Q: The target is a cation transporter from Bradyrhizobium: MPAPVGSSAVVTTMISAKDLELVALRELRSVPGGEYIAHVEVDLIADDWRLNVTVRDGADVDRIQDAVKATTNRLKQRYVLRPDW

The starting binder is a nanobody, with both chains numbered sequentially: QVQLVESGGGLVQAGGSLRLSCAASGFTSSDYTMAWFRRAPGKEREFVAAITGVEGLKFYTDSVKGRFTISRDHAKNTVSLQMNSLRPEDTAVYYCAAKTGSYGPSDEERYDYWGQGTRVTVSA

A model of the two together, with the target as the first chain:
Amino acid sequence: MPAPVGSSAVVTTMISAKDLELVALRELRSVPGGEYIAHVEVDLIADDWRLNVTVRDGADVDRIQDAVKATTNRLKQRYVLRPDW
Amino acid sequence: QVQLVESGGGLVQAGGSLRLSCAASGFTSSDYTMAWFRRAPGKEREFVAAITGVEGLKFYTDSVKGRFTISRDHAKNTVSLQMNSLRPEDTAVYYCAAKTGSYGPSDEERYDYWGQGTRVTVSA
């Protein structure tokens, strides 16, 4: 009976682009320097998505780039984007 | 060598929209920042917007926030500036510029490569 292992190991949640933007903004603003994040949009690609992040002047650009990369990877493991939303 | 070619300038009425494009060639990696600067008649050239390398971080000067959108098409090696809700004070020659790396995206002196400029005129 393989059901418990498959259902408990990884849970991928369907999410709208708007909700994904809010989740990403919250996570990015929680890192040091994240207060310089002004806006996050989800950019739709055929089978995928990416984060488009707007940053206020004065930010630590390298730290924010690392955070965006790490956050994108985490969110892709947890969520599946509904492209028709 | 690195070349930047702007297009899309023109005459538009206040409240209108215009889309500028900049085609880049000659770069050996995608880790370069592209920016738009503008020079209004009788004024110093000023920063408008920038977009960094692969992660695509976007920066805007305060006077264009909410009206202008910078975007990048890596497949075509182009950067675009969508300009909405245009005002007469947006009248300027708009320059595409590029630099390696992501540091100082608003610092004009850090940009090594420049286009020839495209004129945008916004009539009242």

A: The structures and binding effects described here, however plausible, are computed rather than measured.

Q: How does binding shift, if at all, with the binder edit K58→F?

A: It is predicted to shift downward. K58, in CDR2, lies against target N52 and T54 and forms backbone hydrogen bonds with target V53 and V55. The variant has no reliable pose, so contacts cannot explain the drop. The parent sequence stays.

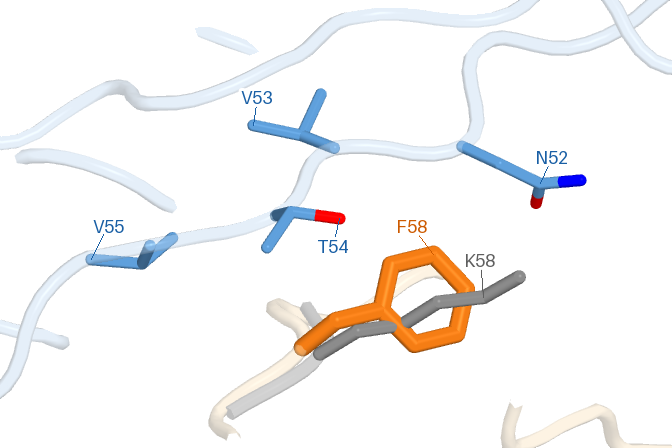
K58→F laid onto the earlier pose beside target N52, V53, T54 and V55, with the old side chain gray, the new one orange and target residues blue. Each close-up shows one of several predicted models, with close polar atoms joined by dashes; the discussion ignores those that don't recur across predictions.

Q: Predict the consequence of Y103→R/G104→S for target engagement.

A: Probably weaker engagement. In CDR3, Y103 only grazes target D62 and G104 has no lasting contact, which hardly explains why this design cannot be placed confidently. Neither edit is kept.

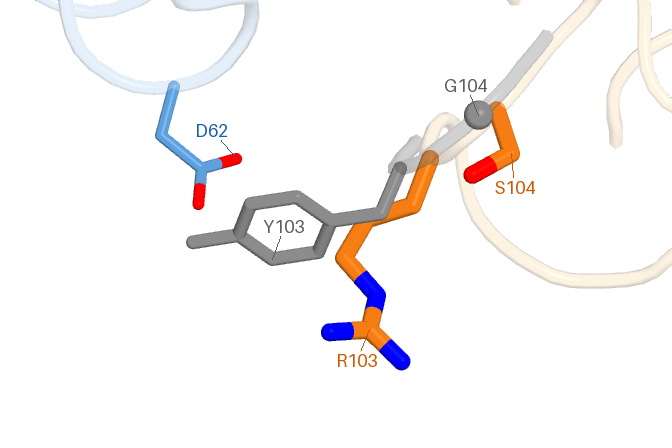
Y103→R/G104→S near target D62.

Q: Would E55→N/F59→E be a step backward?

A: Yes, predicted binding worsens, and both are dropped. In CDR2, E55 rests against target Q65 and K69, and F59 against target V55 and V61. The new pose is uncertain. A charge facing two valines may be costly, but neither edit is isolated.

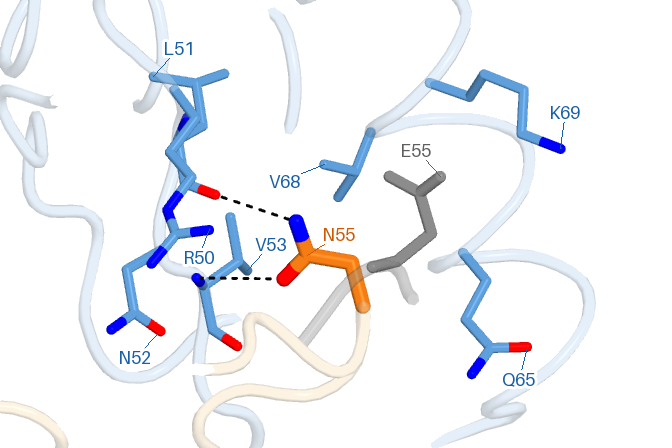
E55→N with target Q65, V68 and K69.

Q: Is the G56→N variant a stronger binder?

A: Yes, it is predicted to be far stronger. G56 brushes target R50 and V53, and asparagine adds a light touch on target N52. Its amide may suit that polar neighbor, though so small a change hardly explains the gain. N56 joins the parent sequence.

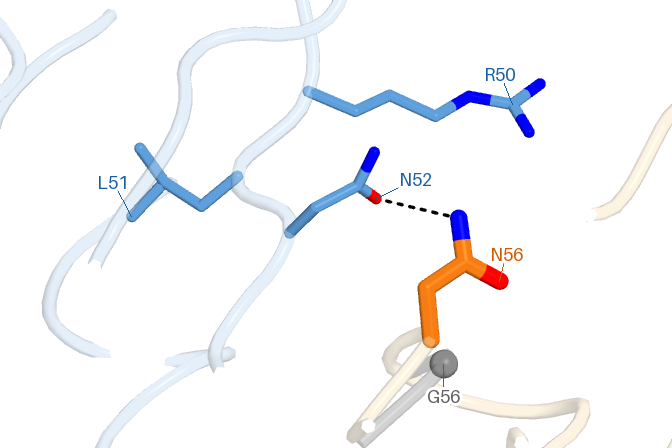
G56→N beside target R50, L51 and N52.

Q: True or false: K58→F/Y103→A strengthens binding.

A: True, modelled binding improves, and both edits carry forward. F58 keeps the backbone bonds and extends its packing from target N52 to V53 and T54. A103 grazes target V61, where Y103 has no steady partner. Binder N56 also settles against target N52 and gains a backbone bond to target V53. Since K58→F alone hurts the starting design, any benefit from it seems to depend on N56, A103 or both.

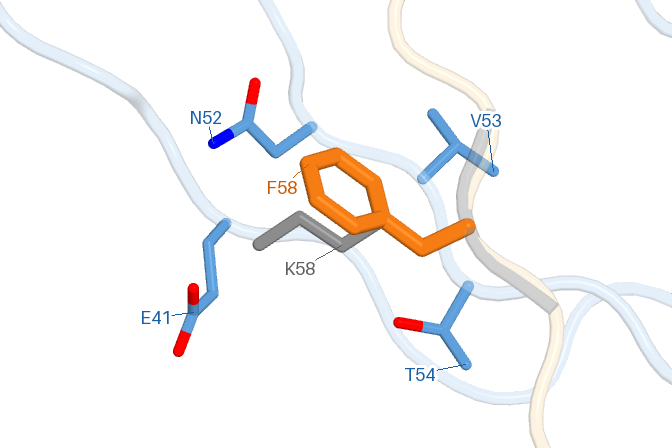
K58→F with target E41, N52, V53 and T54.

Q: Which way does binding move, if at all, with F58→W?

A: Sharply downward in the prediction, so F58 stays. Phenylalanine fits along target N52, V53 and T54, while tryptophan yields no dependable pose. Its larger ring may disturb the backbone pairing.

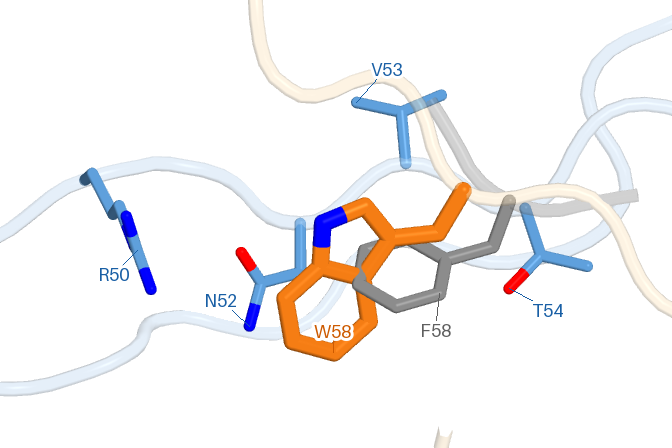
F58→W with target R50, N52, V53 and T54.

Q: What should N56→G do to engagement?

A: Probably weaken it greatly, so N56 stays. Asparagine hydrogen-bonds to target N52 and pairs with the backbone of target V53, whereas glycine merely skims target L51 and V53. Losing the amide and loosening the loop could both contribute.

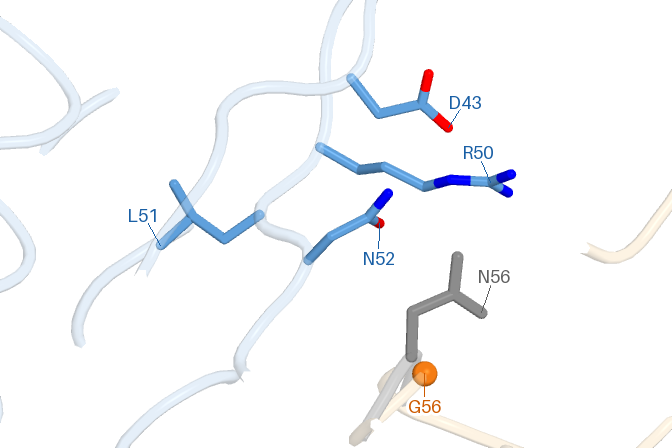
N56→G with target D43, R50, L51 and N52.

Q: Would V54→Q/G104→S set the binder back?

A: No, the prediction is more like standing still. V54's faint touch on target Q65 disappears, and position 104 has no steady contact either way. Binder S106 loses its hydrogen bond to target D57 without evident net cost. The parent sequence stays.

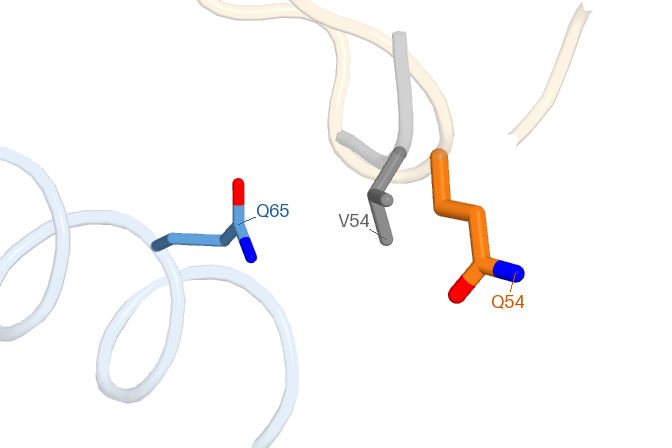
V54→Q near target Q65.

Q: Does L57→I make a stronger binder?

A: No, it is expected to be far weaker, and L57 remains. Leucine nestles among target V53, V55, I64 and Q65, while isoleucine reaches only V55 and Q65. Both are hydrophobic, so shape is the likely cause, as isoleucine branches closer to the backbone.

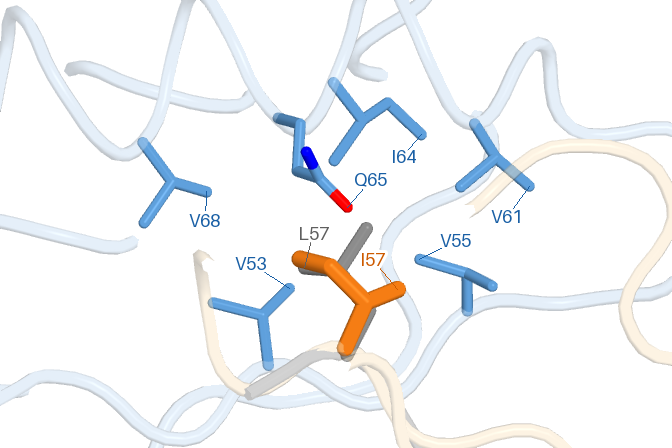
L57→I among target V53, V55, I64 and Q65.

Q: True or false: E55→G/G104→S strengthens binding.

A: False; computed binding is essentially unchanged, and neither is kept. E55's packing against target Q65 and K69 gives way to glancing contacts, and position 104 stays unengaged. Binder N56 and P105 lose packing too, but a new hydrogen bond from binder V54's backbone to target Q65 may compensate.

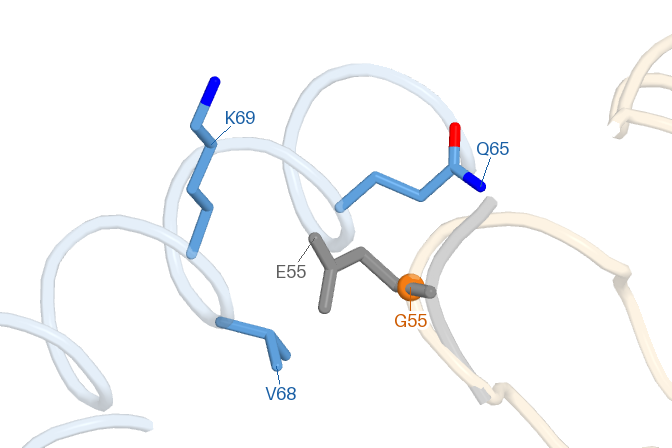
E55→G beside target Q65, V68 and K69.

Q: Can you tell me whether binding shifts with G104→S/R110→G?

A: No shift is predicted. S104 just brushes target V61, where glycine has no steady contact, and CDR3 position 110 engages nothing before or after. The parent sequence is unchanged.

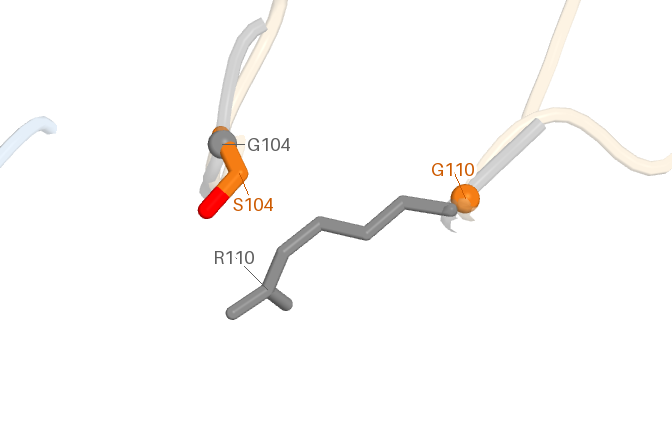
G104→S/R110→G, with no target residue close enough to draw.

Q: Predict how F58→R/A103→R affects engagement.

A: Probably no change, so neither carries forward. Position 103 trades a light touch on target V61 for a salt bridge with target D62. R58 keeps its backbone bonds but stops packing against target V53 and T54, and binder N56 loses its hold on target N52 and V53. Gain and loss may cancel.

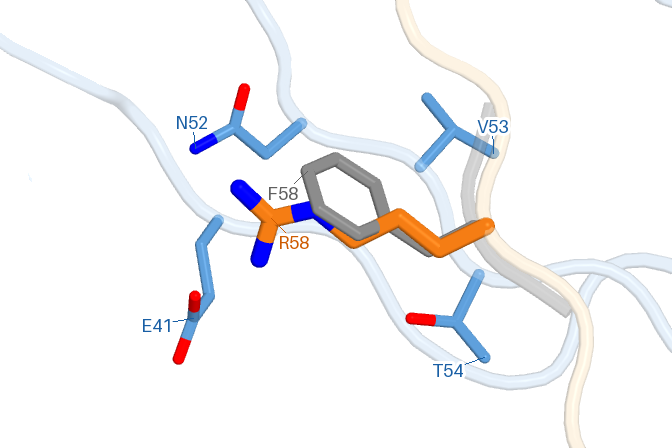
F58→R with target E41, N52, V53 and T54.

Q: Is A103→F a step backward?

A: Yes, modelled binding worsens, and A103 stays. Alanine grazes target V61, but the ring finds no stable partner, and binder S106 loses its bond to target D57. The bulk may displace the loop.

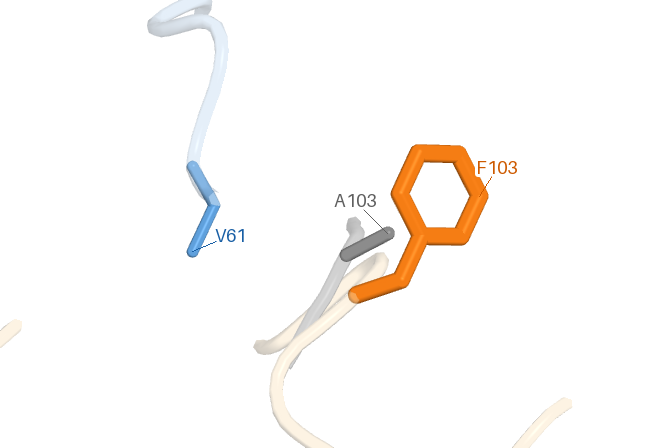
A103→F near target V61.

Q: Is the T52→H design stronger?

A: No, it is predicted to be weaker, so T52 stays. Either side chain at this CDR2 position only skims target Q65, leaving the loss unexplained.

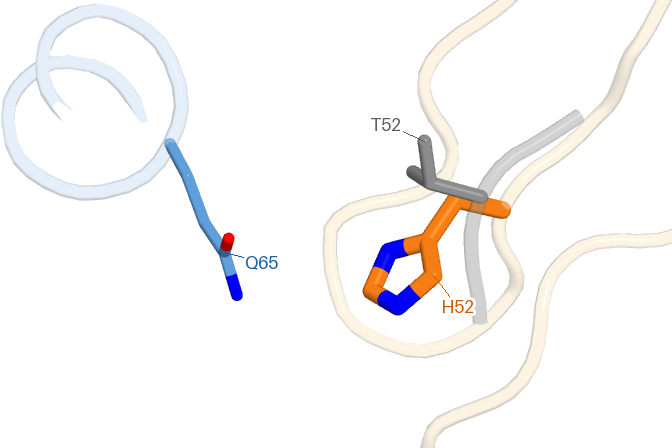
T52→H near target Q65.

Q: True or false: S102→H/S106→R strengthens binding.

A: True, predicted binding improves, and both join the parent sequence. The CDR3 serines hydrogen-bond to target Q65 and D57, respectively. H102 bonds to both target D62 and Q65 and packs against them and V61, while R106 forms a salt bridge with target D57. Larger donors plausibly suit this acidic patch, though neither edit can be credited alone.

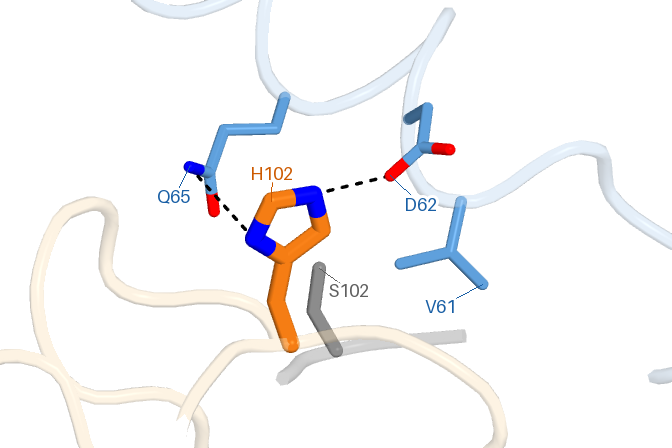
S102→H beside target V61, D62 and Q65.

Q: How, if at all, does V54→Y/L57→F shift binding?

A: Far downward, by prediction, and both are dropped. V54 only brushes target Q65, whereas L57 sits among target V53, V55, I64 and Q65. The variant has no trustworthy pose. A ring may fit leucine's site poorly, but the tyrosine could also be responsible.

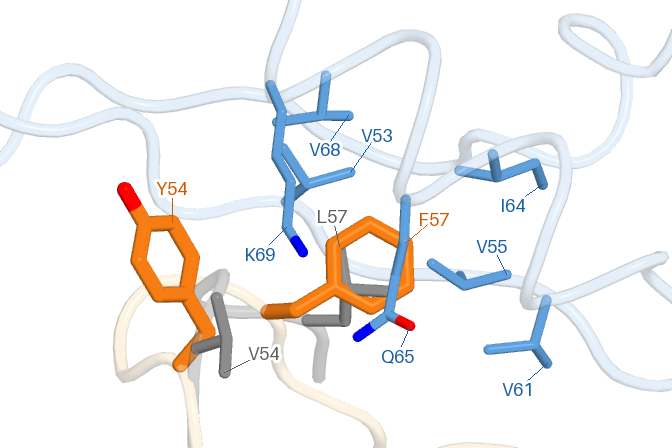
V54→Y/L57→F with target V53, V55, I64 and Q65.

Q: What do you expect of engagement after P105→L?

A: Probably much weaker engagement, so P105 stays. Proline rests on target V61, while leucine holds no steady contact. Binder E55, N56 and H102 also lose packing against target V68, R50 and Q65, respectively, suggesting that proline's rigidity helps set the whole pose.

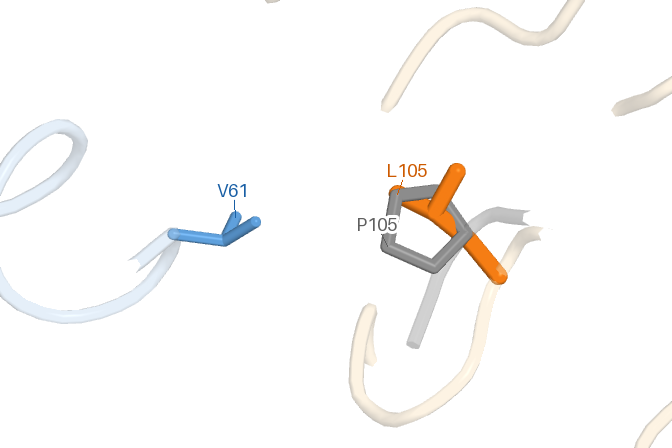
P105→L near target V61.

Q: Which design is best overall?

A: The one carrying G56→N/K58→F/S102→H/Y103→A/S106→R, which has a confidently modelled interface and is predicted to bind far better than the start: QVQLVESGGGLVQAGGSLRLSCAASGFTSSDYTMAWFRRAPGKEREFVAAITGVENLFFYTDSVKGRFTISRDHAKNTVSLQMNSLRPEDTAVYYCAAKTGHAGPRDEERYDYWGQGTRVTVSA

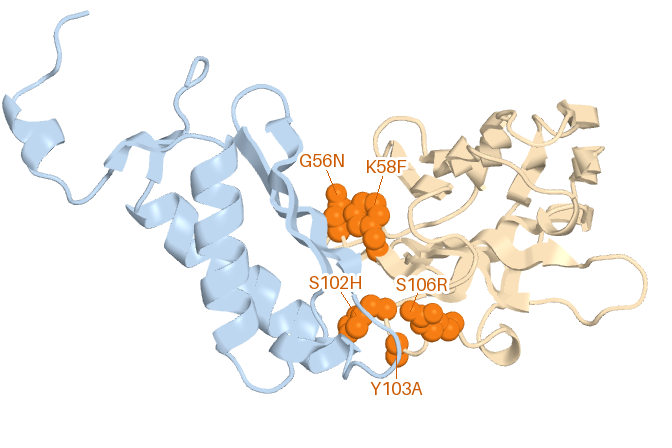
The final complex, with the target pale blue, the binder pale orange and side chains that differ from the start as orange spheres.

Q: What does this target want from a binder?

A: The predictions favor a CDR2 that pairs its backbone with the target strand at V53 and V55. Binder N56 offers an amide to target N52, L57 fits between strand and helix, and F58 lies along the strand, a residue favored in the company of N56 and A103. Binder F59 and framework Y60 add aromatic packing.

In CDR3, they favor a small residue at 103, proline at 105 against target V61, and H102 together with R106 facing target D62, Q65 and D57. Binder positions 54, 55, 104 and 110 appear more tolerant, at least in some combinations.

They disfavor glycine at 56, isoleucine at 57, tryptophan at 58 and leucine at 105 most strongly among single edits, followed by histidine at 52 and phenylalanine at 103. A ring at 57 and an acid at 59 are suspect, though seen only in paired edits. Matching the surface's shape appears to matter more than adding hydrophobic bulk.